The target is a NIPSNAP domain-containing protein from Pseudonocardiaceae.

Target sequence: MEFRCIKVRLHPGRRARAVEWMRSFGERYSEAVEAMNNNGLRHEVVFLGSDADGDYLLMMQASDDFAATTRAFLNSTLPIDREALAVLDDIGERGQELPVLVQLHANE

Starting antibody Fv, VH and VL, each numbered sequentially along the chain shown: VH: EVQLLESGGGLVQPGGSLRLSCAASGLSPYLTIMTWVRQAPGKGLEWVSGIRLRDGKTYYADSVKGRFTISRDNSKNTLYLQMNSLRAEDTAVYYCAKEFLFTGFFEYWGQGTLVTVSS VL: DIQMTQSPSSLSASVGDRVTITCRSSQGIEISLAWYQQKPEKAPQSLIYAASRLASGVPSRFSGSGSGTDFTLTISNLQPEDFATYYCQQTLSSSRTFGGGTKVEIK

Structure prediction before any mutation:
Amino acid sequence: MEFRCIKVRLHPGRRARAVEWMRSFGERYSEAVEAMNNNGLRHEVVFLGSDADGDYLLMMQASDDFAATTRAFLNSTLPIDREALAVLDDIGERGQELPVLVQLHANE
Amino acid sequence: EVQLLESGGGLVQPGGSLRLSCAASGLSPYLTIMTWVRQAPGKGLEWVSGIRLRDGKTYYADSVKGRFTISRDNSKNTLYLQMNSLRAEDTAVYYCAKEFLFTGFFEYWGQGTLVTVSS
Amino acid sequence: DIQMTQSPSSLSASVGDRVTITCRSSQGIEISLAWYQQKPEKAPQSLIYAASRLASGVPSRFSGSGSGTDFTLTISNLQPEDFATYYCQQTLSSSRTFGGGTKVEIK
């Protein structure tokens, strides 16, 4: 199980759209889980932040194979994934991976 | 798998024009920036230009602004670089590349096409 | 623009050696750094991204480390196919600047 954190810098004025999109997964939870199973994404937690340069998302993810997960996501035909691709393309300016300093698992 | 193949290089006079093409396969239109990177003979790599495939937003290095135009035809899966007002210092092998999402990391590279600008 | 400085510009080593190449950025870039390998007369190939993550298909004898401004590419157990020029690249800013390259030659 590998972990990564991607900081997605948002275009100016896109905070509300990002929040609306993220909250939609609560109402489409089973659909989101199906999409995660399809691409091999095991865990995802998304945080919203701000700094002097604007708003960003922190997308914290876990997968056994991120290369395969990313390819499956990009090629997915599931409606929720097609929406996610379109929204990220619209609201995201650039992505930056952040360092993992420590990885701890209680039951291992 | 993404595959990239450049074409259109050749010999051109200073002040002339040339259009490069990059035939691509295996691309998703989403979260994709396609890029031109060049390498002068015996020199290092230099980023030239990039384009977001879905909305067509373009980016240029200062050294080529106003002279080069990047474009794409999504129906043909082809990236273009129109090079005008060519100078001797534009002599290079030109590579097309695909960024990993929009992170700036060039995950896939073509094999390159040589542009020579000389009298 | 963020300037990238590589050292050395070239080095000679024998098969089986461990070699180390350094890259320094003009300002902090955290782990927004990539490495590429270019064999003679060939296109560059992706090697490492996010300072330490191996690109698909890259042998485990390659490793990357560093954060902030100072970065290192290490090749353990150098093989004949590793004779190449290596480039670092910052991925933080839109200007996509590369280092000047390090040529690894077989002694």
């Amino acid at each position: 199980m590998e972990f990564r954190c991607i900081k997605v810098r948002l275009h100016p004025g896109r905070r509300a759209r990002a929040v609306e999109w993220m909250r939609s997964f609560g109402e489409r939870y089973s659909e989101a889980v199906e999409a995660m199973n399809n691409n091999g994404l095991r865990h995802e937690v998304v945080f919203l932040g701000s700094d002097a340069d604007g708003d960003y998302l922190l997308m914290m993810q876990a997968s056994d194979d991120f290369a395969a997960t990313t390819r499956a996501f990009l090629n997915s035909t599931l409606p929720i994934d097609r929406e996610a691709l379109a929204v990220l393309d619209d609201i995201g300016e650039r992505g930056q991976e952040l360092p993992v300093l420590v990885q701890l698992h209680a039951n291992e | 798998e993404v595959q990239l193949l450049e074409s259109g290089g050749g010999l051109v006079q200073p002040g002339g024009s040339l259009r490069l093409s990059c035939a691509a396969s295996g691309l998703s239109p989403y979260l994709t920036i396609m890029t031109w990177v060049r390498q002068a003979p015996g020199k290092g790599l230099e980023w030239v230009s990039g384009i977001r495939l879905r909305d067509g937003k373009t980016y240029y290095a200062d050294s080529v602004k106003g002279r080069f135009t990047i474009s794409r035809d999504n129906s043909k899966n082809t990236l273009y670089l129109q090079m005008n007002s060519l100078r001797a210092e534009d002599t290079a092998v030109y590579y097309c590349a695909k960024e990993f999402l929009f992170t700036g990391f060039f995950e896939y590279w073509g094999q390159g096409t040589l542009v020579t600008v000389s009298s | 623009d963020i300037q990238m400085t590589q050292s050395p510009s070239s080095l000679s080593a024998s098969v089986g050696d461990r070699v180390t190449i350094t890259c320094r950025s003009s300002q902090g870039i955290e782990i927004s750094l990539a490495w590429y390998q270019q064999k003679p007369e060939k296109a560059p190939q992706s090697l490492i991204y996010a300072a330490s993550r191996l690109a698909s298909g890259v042998p485990s004898r390659f490793s990357g480390s560093g954060s902030g401004t100072d970065f290192t590419l290490t090749i353990s157990n150098l093989q004949p196919e590793d004779f190449a020029t290596y480039y670092c690249q910052q991925t933080l800013s839109s200007s996509r600047t590369f280092g000047g390259g390090t040529k690894v030659e077989i002694k």

Everything said below about structure or binding is computed, with each verdict on binding inferred from the interface in a predicted structure and none of it measured.

The first variant carries VH L31->K. L31 sits in CDR-H1, where its side chain lies against the target's L74, L85, L88 and D89 and its backbone hydrogen-bonds to D89. Scored against the working design, the variant is predicted to bind far worse, so L31 stays. The model no longer places K31 with confidence, so no new contacts can be read. A likely reason is that a charged lysine is a poor replacement for leucine among the target's leucines, even with D89 nearby.

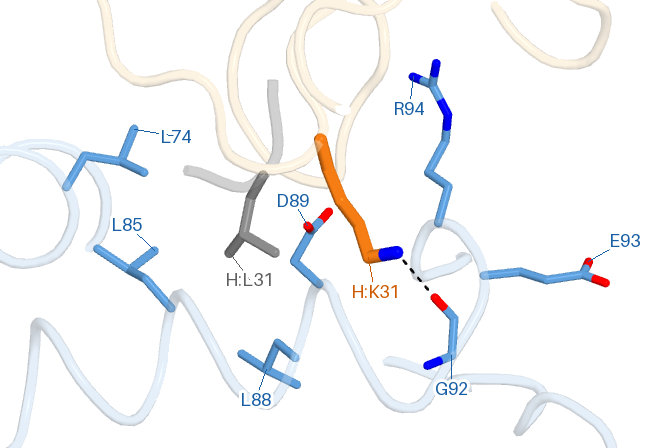
VH L31->K, with the old side chain in gray, the new one in orange and target residues including L74, L85, L88 and D89 in blue. Here and below, any dashes link polar atoms that lie close in one sampled model; the text follows the consensus of the predictions, so the two can differ.

The next variant carries VL S32->F. S32, in CDR-L1, is a small polar residue that hydrogen-bonds to the target's Q96. With the working design as the baseline, the change is predicted to lower affinity, and S32 is kept. F32 still rests against Q96, but the hydrogen bond is gone, as is the one from neighboring VL E30 to Q96. VH F100 and L101 also lose contacts, with T70 and L74. Probably the bulky aromatic ring cannot replace the polar pairing with glutamine.

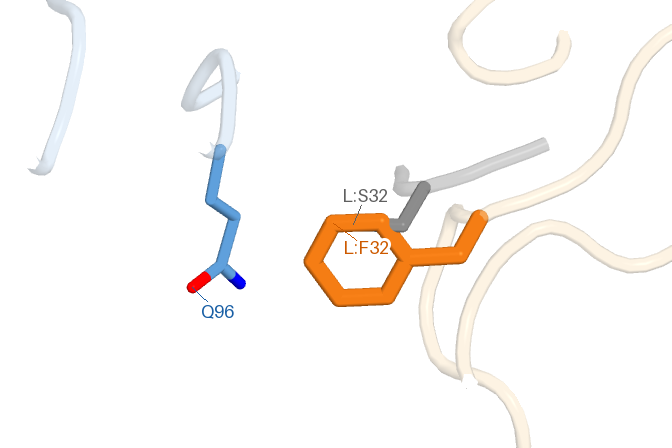
VL S32->F beside the target's Q96.

VH L31->F returns to the CDR-H1 position that touches L74, L85, L88 and D89, this time with an aromatic side chain. The change is predicted to leave the antibody about as good a binder as before, and the working design keeps leucine. F31 still covers L85, L88 and D89 but gives up L74 and the backbone hydrogen bond to D89, while VH Y30 gains contact with D89 and VH F102 with G92. Phenylalanine is also hydrophobic, which may be why this surface accepts it.

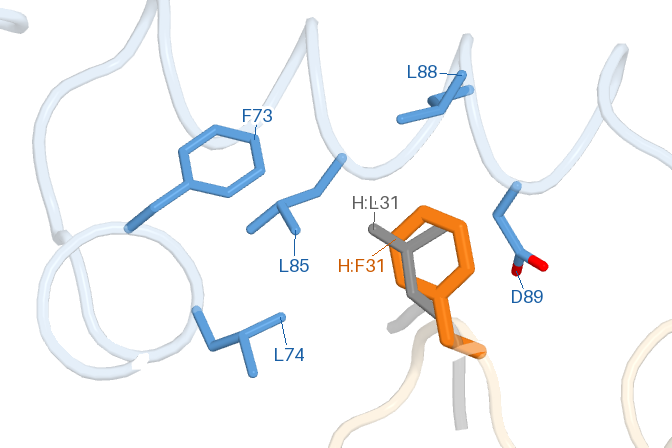
VH L31->F with the target's F73, L74, L85, L88 and D89.

VL L92->F changes a CDR-L3 leucine whose side chain rests on the target's Q96. When this variant is modeled, the complex is predicted to be about as stable as before, and L92 is retained. F92 keeps the contact with Q96, and its backbone now hydrogen-bonds to R94. One hydrophobic side chain has replaced another, which fits the small effect.

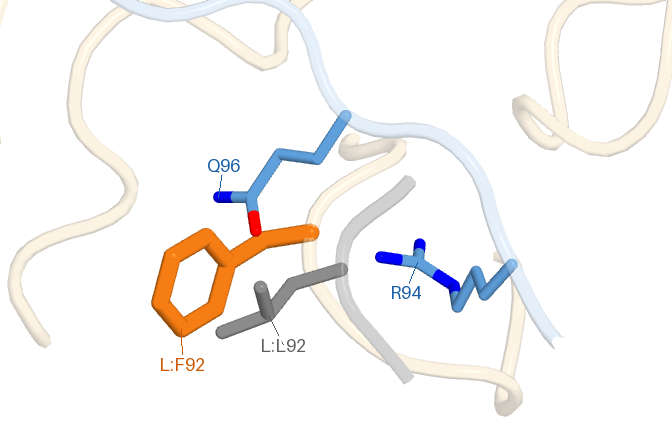
VL L92->F with the target's R94 and Q96.

A combined variant makes four changes: VH Y30->R, VH T103->E, VH Y108->A and VL R53->F. Y30 lies on the target's L85 and A86, T103 only grazes G95, and Y108 has no lasting contact. R53, in CDR-L2, forms salt bridges with E2 and E97, and its side chain hydrogen-bonds to the backbone of F3. The mutant is classed, by prediction, as strongly affinity-reducing, and none of its changes is carried forward. None of the new residues is placed confidently. Losing R53's positive charge opposite two glutamates may contribute, but the variant cannot say which change does the damage.

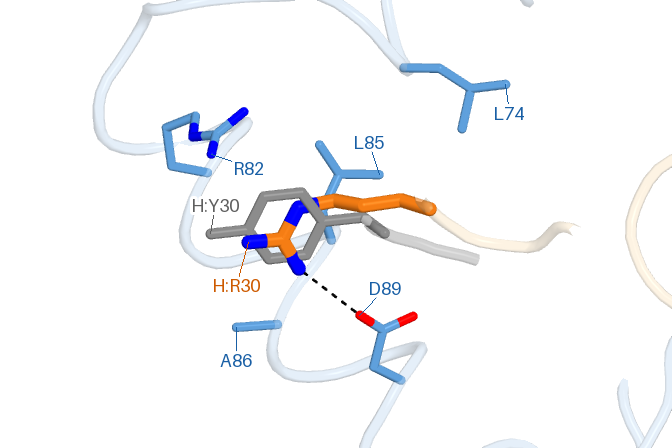
VH Y30->R, from the four-change variant, with target residues including L85, A86 and D89.

Another combination changes VL I29->V, S32->D, Y49->F and L92->F. In the working design I29 skims Q96, S32 hydrogen-bonds to it, Y49 lightly meets E97, and L92 rests on Q96. Scored against the working design, this variant is predicted to bind worse, and all four original residues stay. D32 keeps the hydrogen bond to Q96 and adds a salt bridge with R94, and F49 settles more firmly on E97. F92, however, has only a light contact with R94, while R53 loses its salt bridge with E2 and I31 its contact with E97. The new charge pair apparently does not make up for the contacts lost around it.

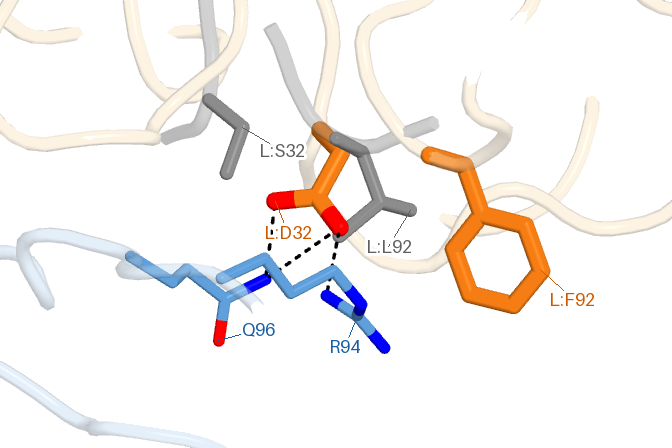
VL S32->D and L92->F with the target's R94 and Q96.

The following variant combines VH Y108->D with VL I31->V, S32->Q and R53->K. Y108 touches nothing steadily; I31 lies on E97, L98 and P99; S32 hydrogen-bonds to Q96; and R53 pairs with E2 and E97. Against the working design, affinity is predicted to hold at about the same level, and none of the changes is adopted. K53 keeps the salt bridge with E97 but not the one with E2. V31 retains only P99, and Q32 rests on Q96 without the hydrogen bond. Lysine preserves arginine's positive charge, which may help explain why so little is lost.

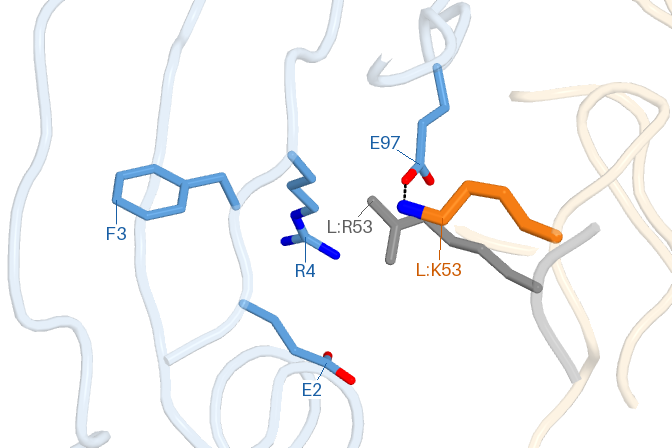
VL R53->K with the target's E2, F3, R4 and E97.

VL A50->R puts a long, charged side chain in place of a small one in CDR-L2, where A50 sits against the target's E97. The change is predicted to leave a far weaker binder, and alanine remains. R50 is not placed with confidence. Opposite charge alone might have suggested a salt bridge with E97; the likelier problem is bulk, since the space beside A50 is occupied by a close contact.

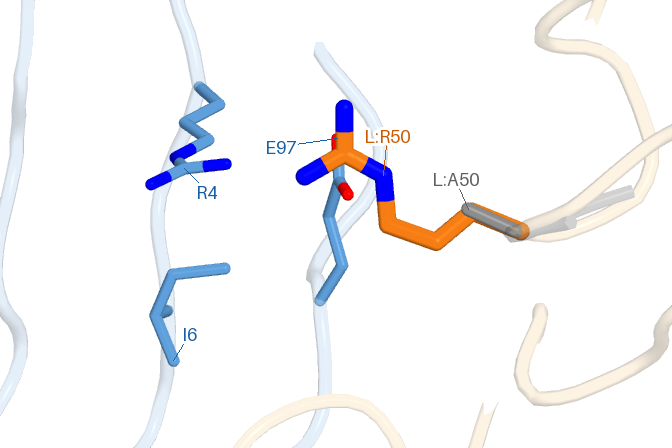
VL A50->R, laid onto the earlier design's pose, with the target's R4, I6 and E97.

VH G104->N changes a CDR-H3 glycine that makes no steady contact with the target. When modeled, the complex is predicted to be more stable, and N104 joins the working design. Its side chain hydrogen-bonds to the backbone of G95. Nearby, Y30 gains D89, F100 gains L74 and F102 gains L88, while L31 and L101 let go of L74. Glycine has no side chain to offer such a bond, which probably accounts for at least part of the gain.

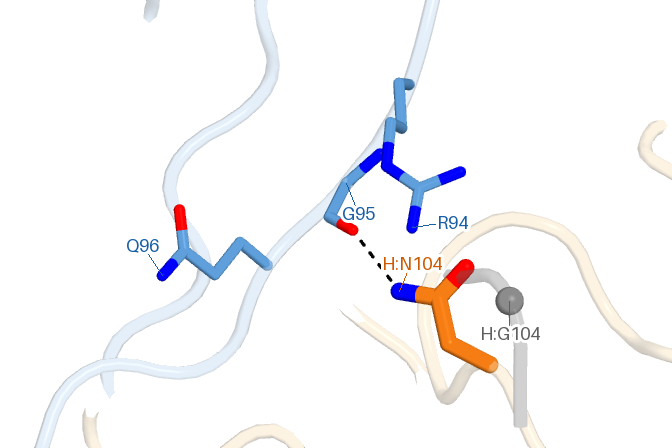
VH G104->N with the target's R94, G95 and Q96.

VL R53->I isolates the position that pairs with E2 and E97, hydrogen-bonds to the backbone of F3 and also touches F66. This mutant is classed, by prediction, as roughly affinity-neutral, and arginine stays. I53 gives up both salt bridges and lies on E97 and P99 instead. VH S28 and L31 gain contact with L74, while VH R52 and VL E30 each lose a hydrogen bond. New hydrophobic contacts may offset the lost charge pairs.

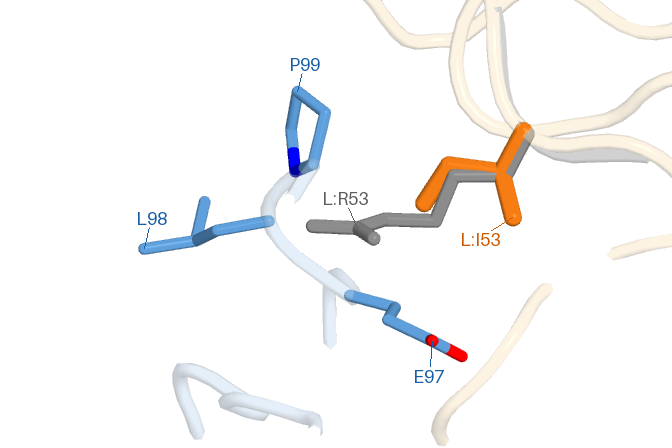
VL R53->I, with the old binder laid onto the new pose, near the target's E97, L98 and P99.

VH L101->I swaps one hydrophobic residue for another of the same size in CDR-H3, where L101 now lies on the target's R94. Scored against the working design, the variant is predicted to bind better, and I101 is carried forward. Its backbone pairs with that of G95, and N104 gains a hydrogen bond to R94, although F102 leaves G95. Since size and polarity barely change, the benefit may come from how the differently branched side chain settles the loop.

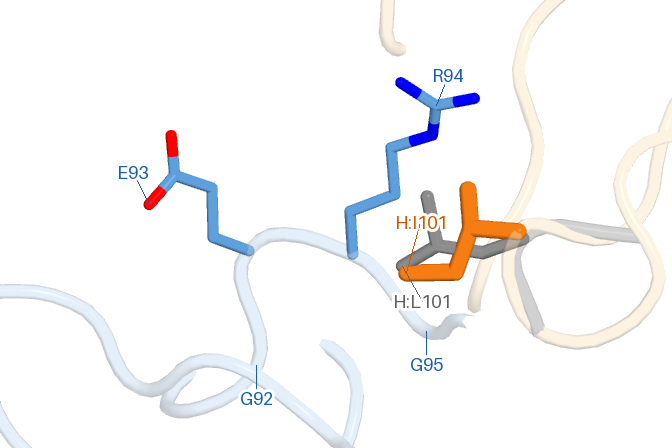
VH L101->I with the target's G92, E93, R94 and G95.

VL E30->I removes a charged CDR-L1 residue that hydrogen-bonds to the target's Q96. With the working design as the baseline, affinity is predicted to stay about the same, and glutamate is kept. I30 loses the hydrogen bond and rests on P99. A hydrophobic contact with proline seems to stand in for the polar one.

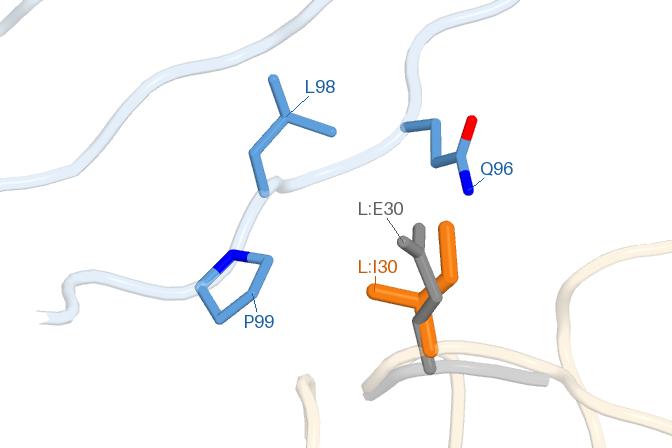
VL E30->I with the target's Q96, L98 and P99.

Four changes come together next: VH R52->K, and VL E30->R, S32->P and A50->V. R52, in CDR-H2, forms a salt bridge with D89 and hydrogen-bonds to the backbone of D89, G92 and E93. E30 bonds to Q96, while S32 and A50 have only slight contact with Q96 and E97. The combination is predicted to leave a far weaker binder, and is set aside whole. K52 keeps the salt bridge but none of the backbone hydrogen bonds, and VH R54 loses its contacts with D90. Lysine has fewer hydrogen-bonding groups than arginine, a plausible contributor, though the other changes are not separated from it.

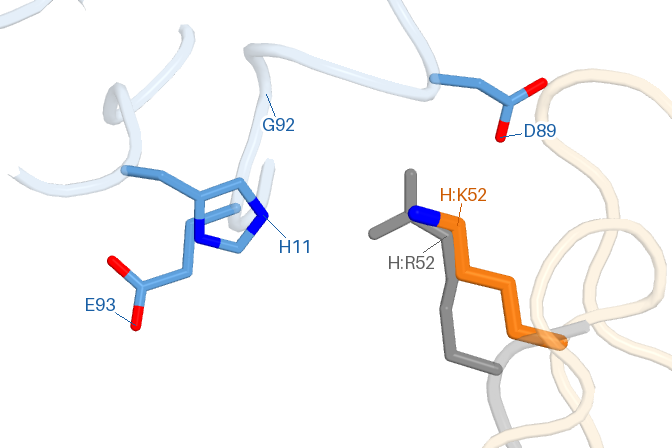
VH R52->K with the target's H11, D89, G92 and E93.

Another variant joins VH Y30->R and F100->Y with VL A50->K and S56->G. Y30 covers R82, L85, A86 and D89; F100 covers T70 and L74; A50 and S56 make only light contact, with E97 and with A67 and R71. When modeled, the complex is predicted to be greatly destabilized, and no change is kept. R30 reaches D89 but sits close to R82, which carries the same charge. Y100 holds the same contacts as F100, and K50 lies on E97. N104 loses its hydrogen bonds to R94 and G95. Repulsion between R30 and R82 may contribute, but no single cause can be assigned.

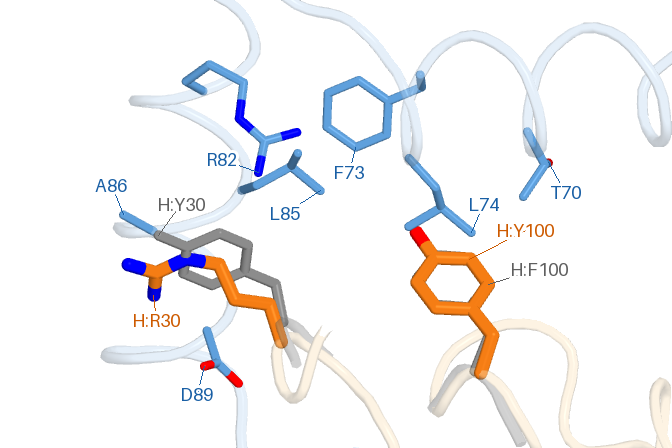
VH Y30->R and F100->Y with target residues including T70, L74, R82, L85 and D89.

The next combination is VH F100->Y and F102->L with VL E30->L and S52->Y. F100 rests on T70 and L74, F102 on I6, V8 and L88; E30 hydrogen-bonds to Q96, and S52 has no steady contact. The mutant is classed, by prediction, as affinity-enhancing, and all four changes enter the working design. Y100 keeps its predecessor's contacts, L102 touches its surroundings more lightly, L30 moves onto P99, and Y52 grazes E97. Contacts from Y30 to D89 and R54 to D90 disappear. The contacts alone do not explain the gain, and the credit cannot be divided.

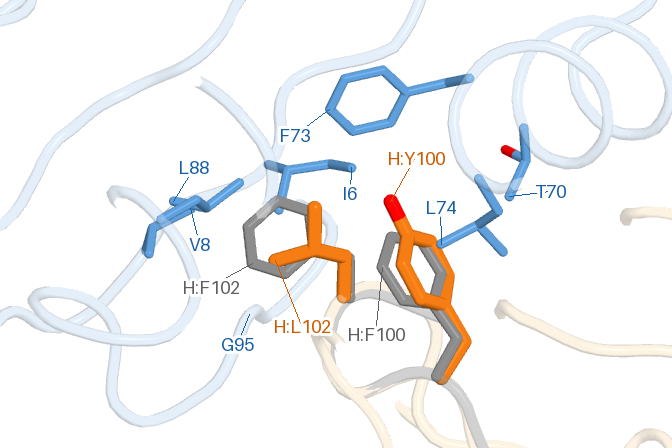
VH F102->L and F100->Y with target residues including I6, V8, T70, L74 and L88.

VH Y30->S and T103->V are now combined with VL A50->T and S56->G. Y30 lies on R82, L85 and A86; T103 brushes R4; A50 brushes E97; S56 hydrogen-bonds to R71. Scored against the working design, the variant is predicted to bind worse, and its changes are dropped. S30 reaches only L85, and G56 loses the bond to R71. T50 gains a hydrogen bond to E97, but N104 loses those to R94 and G95. Serine's smaller side chain covers less of the helix than tyrosine, which may be part of the reason.

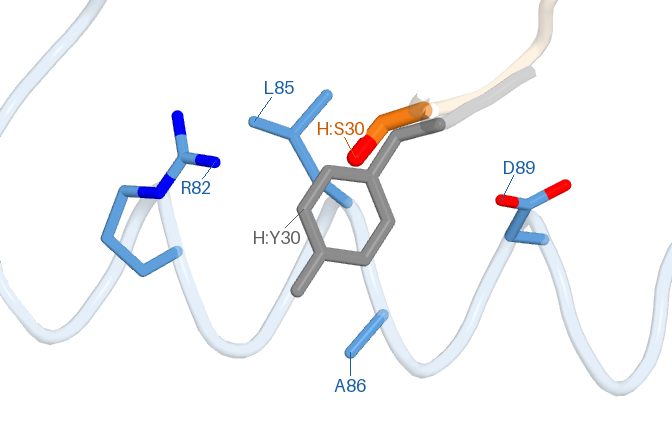
VH Y30->S with the target's R82, L85, A86 and D89.

VH D55->S changes a CDR-H2 residue that has no steady contact with the target. With the working design as the baseline, the change is predicted to raise affinity, and S55 is carried forward. S55 makes no steady contact either; the one recorded gain is L102 settling on I6. The contacts do not explain the result, though removing a negative charge from the loop that faces the target's acidic D89 could help.

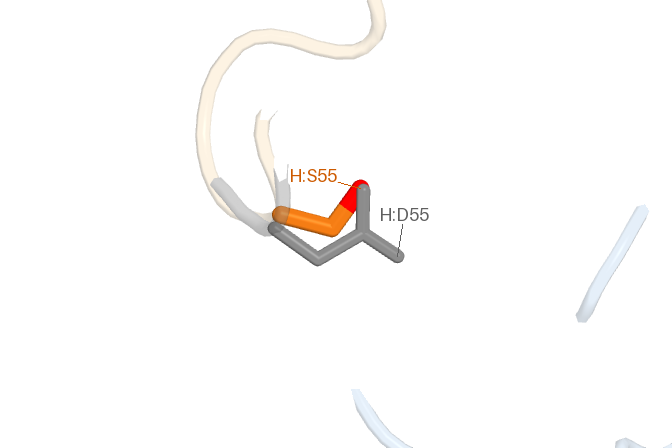
VH D55->S, with no target residue close enough to be drawn.

VH S28->T adds a methyl group in CDR-H1, where S28 only skims the target's L74. The change is predicted to leave an about equally good binder, so serine stays. T28 makes fuller contact with L74, but so small a hydrophobic addition apparently counts for little.

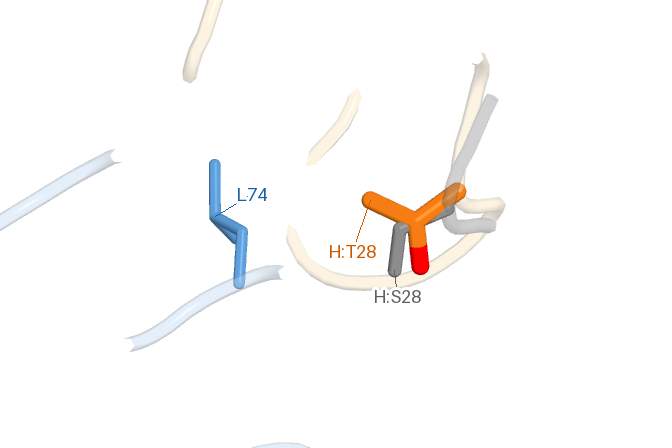
VH S28->T with the target's L74.

The best design overall is therefore the one that gained D55->S, which also holds G104->N, L101->I, F100->Y and F102->L in VH and E30->L and S52->Y in VL. It is predicted to bind far better than the starting antibody.

Final VH and VL: VH: EVQLLESGGGLVQPGGSLRLSCAASGLSPYLTIMTWVRQAPGKGLEWVSGIRLRSGKTYYADSVKGRFTISRDNSKNTLYLQMNSLRAEDTAVYYCAKEYILTNFFEYWGQGTLVTVSS VL: DIQMTQSPSSLSASVGDRVTITCRSSQGILISLAWYQQKPEKAPQSLIYAAYRLASGVPSRFSGSGSGTDFTLTISNLQPEDFATYYCQQTLSSSRTFGGGTKVEIK

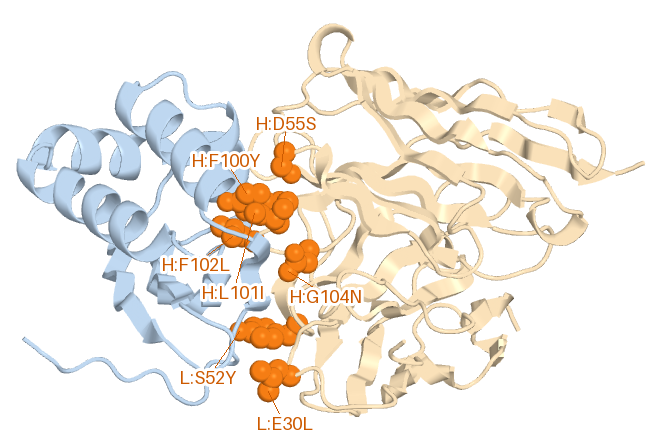
The whole final complex, target in pale blue and binder in pale orange, with side chains that differ from the start as orange spheres.

What this target wants, as far as the predictions show, begins with its helical surface around L85, L88 and D89. VH position 31 should be hydrophobic: leucine and phenylalanine score alike, and lysine alone is very costly. Tyrosine suits position 30, although arginine and serine were tried there only within losing combinations. R52 and R54 pair with D89; R52->K was also tested only in company, and R54 never was, so keeping both is prudent rather than proven.

In CDR-H3, the predictions favor asparagine at 104, bonding to the strand at R94 and G95, and isoleucine at 101. Position 100 accepts phenylalanine or tyrosine against T70 and L74. Leucine at 102 belongs to a winning combination, so its own share is unknown. At 55, serine is favored over aspartate despite touching nothing.

On the VL side, position 50 should stay small: arginine alone is strongly disfavored, and every other replacement appeared in a losing combination. Position 32 favors serine over phenylalanine. Positions 30 and 92 accept hydrophobic side chains, near P99 and Q96 respectively. R53 forms salt bridges with E2 and E97, yet isoleucine scores about the same, so that charge looks useful but not essential. Above all, the predictions warn against putting a charge among the target's leucines or a bulky side chain into a tight spot, and against assuming that a new salt bridge will repay the contacts lost around it.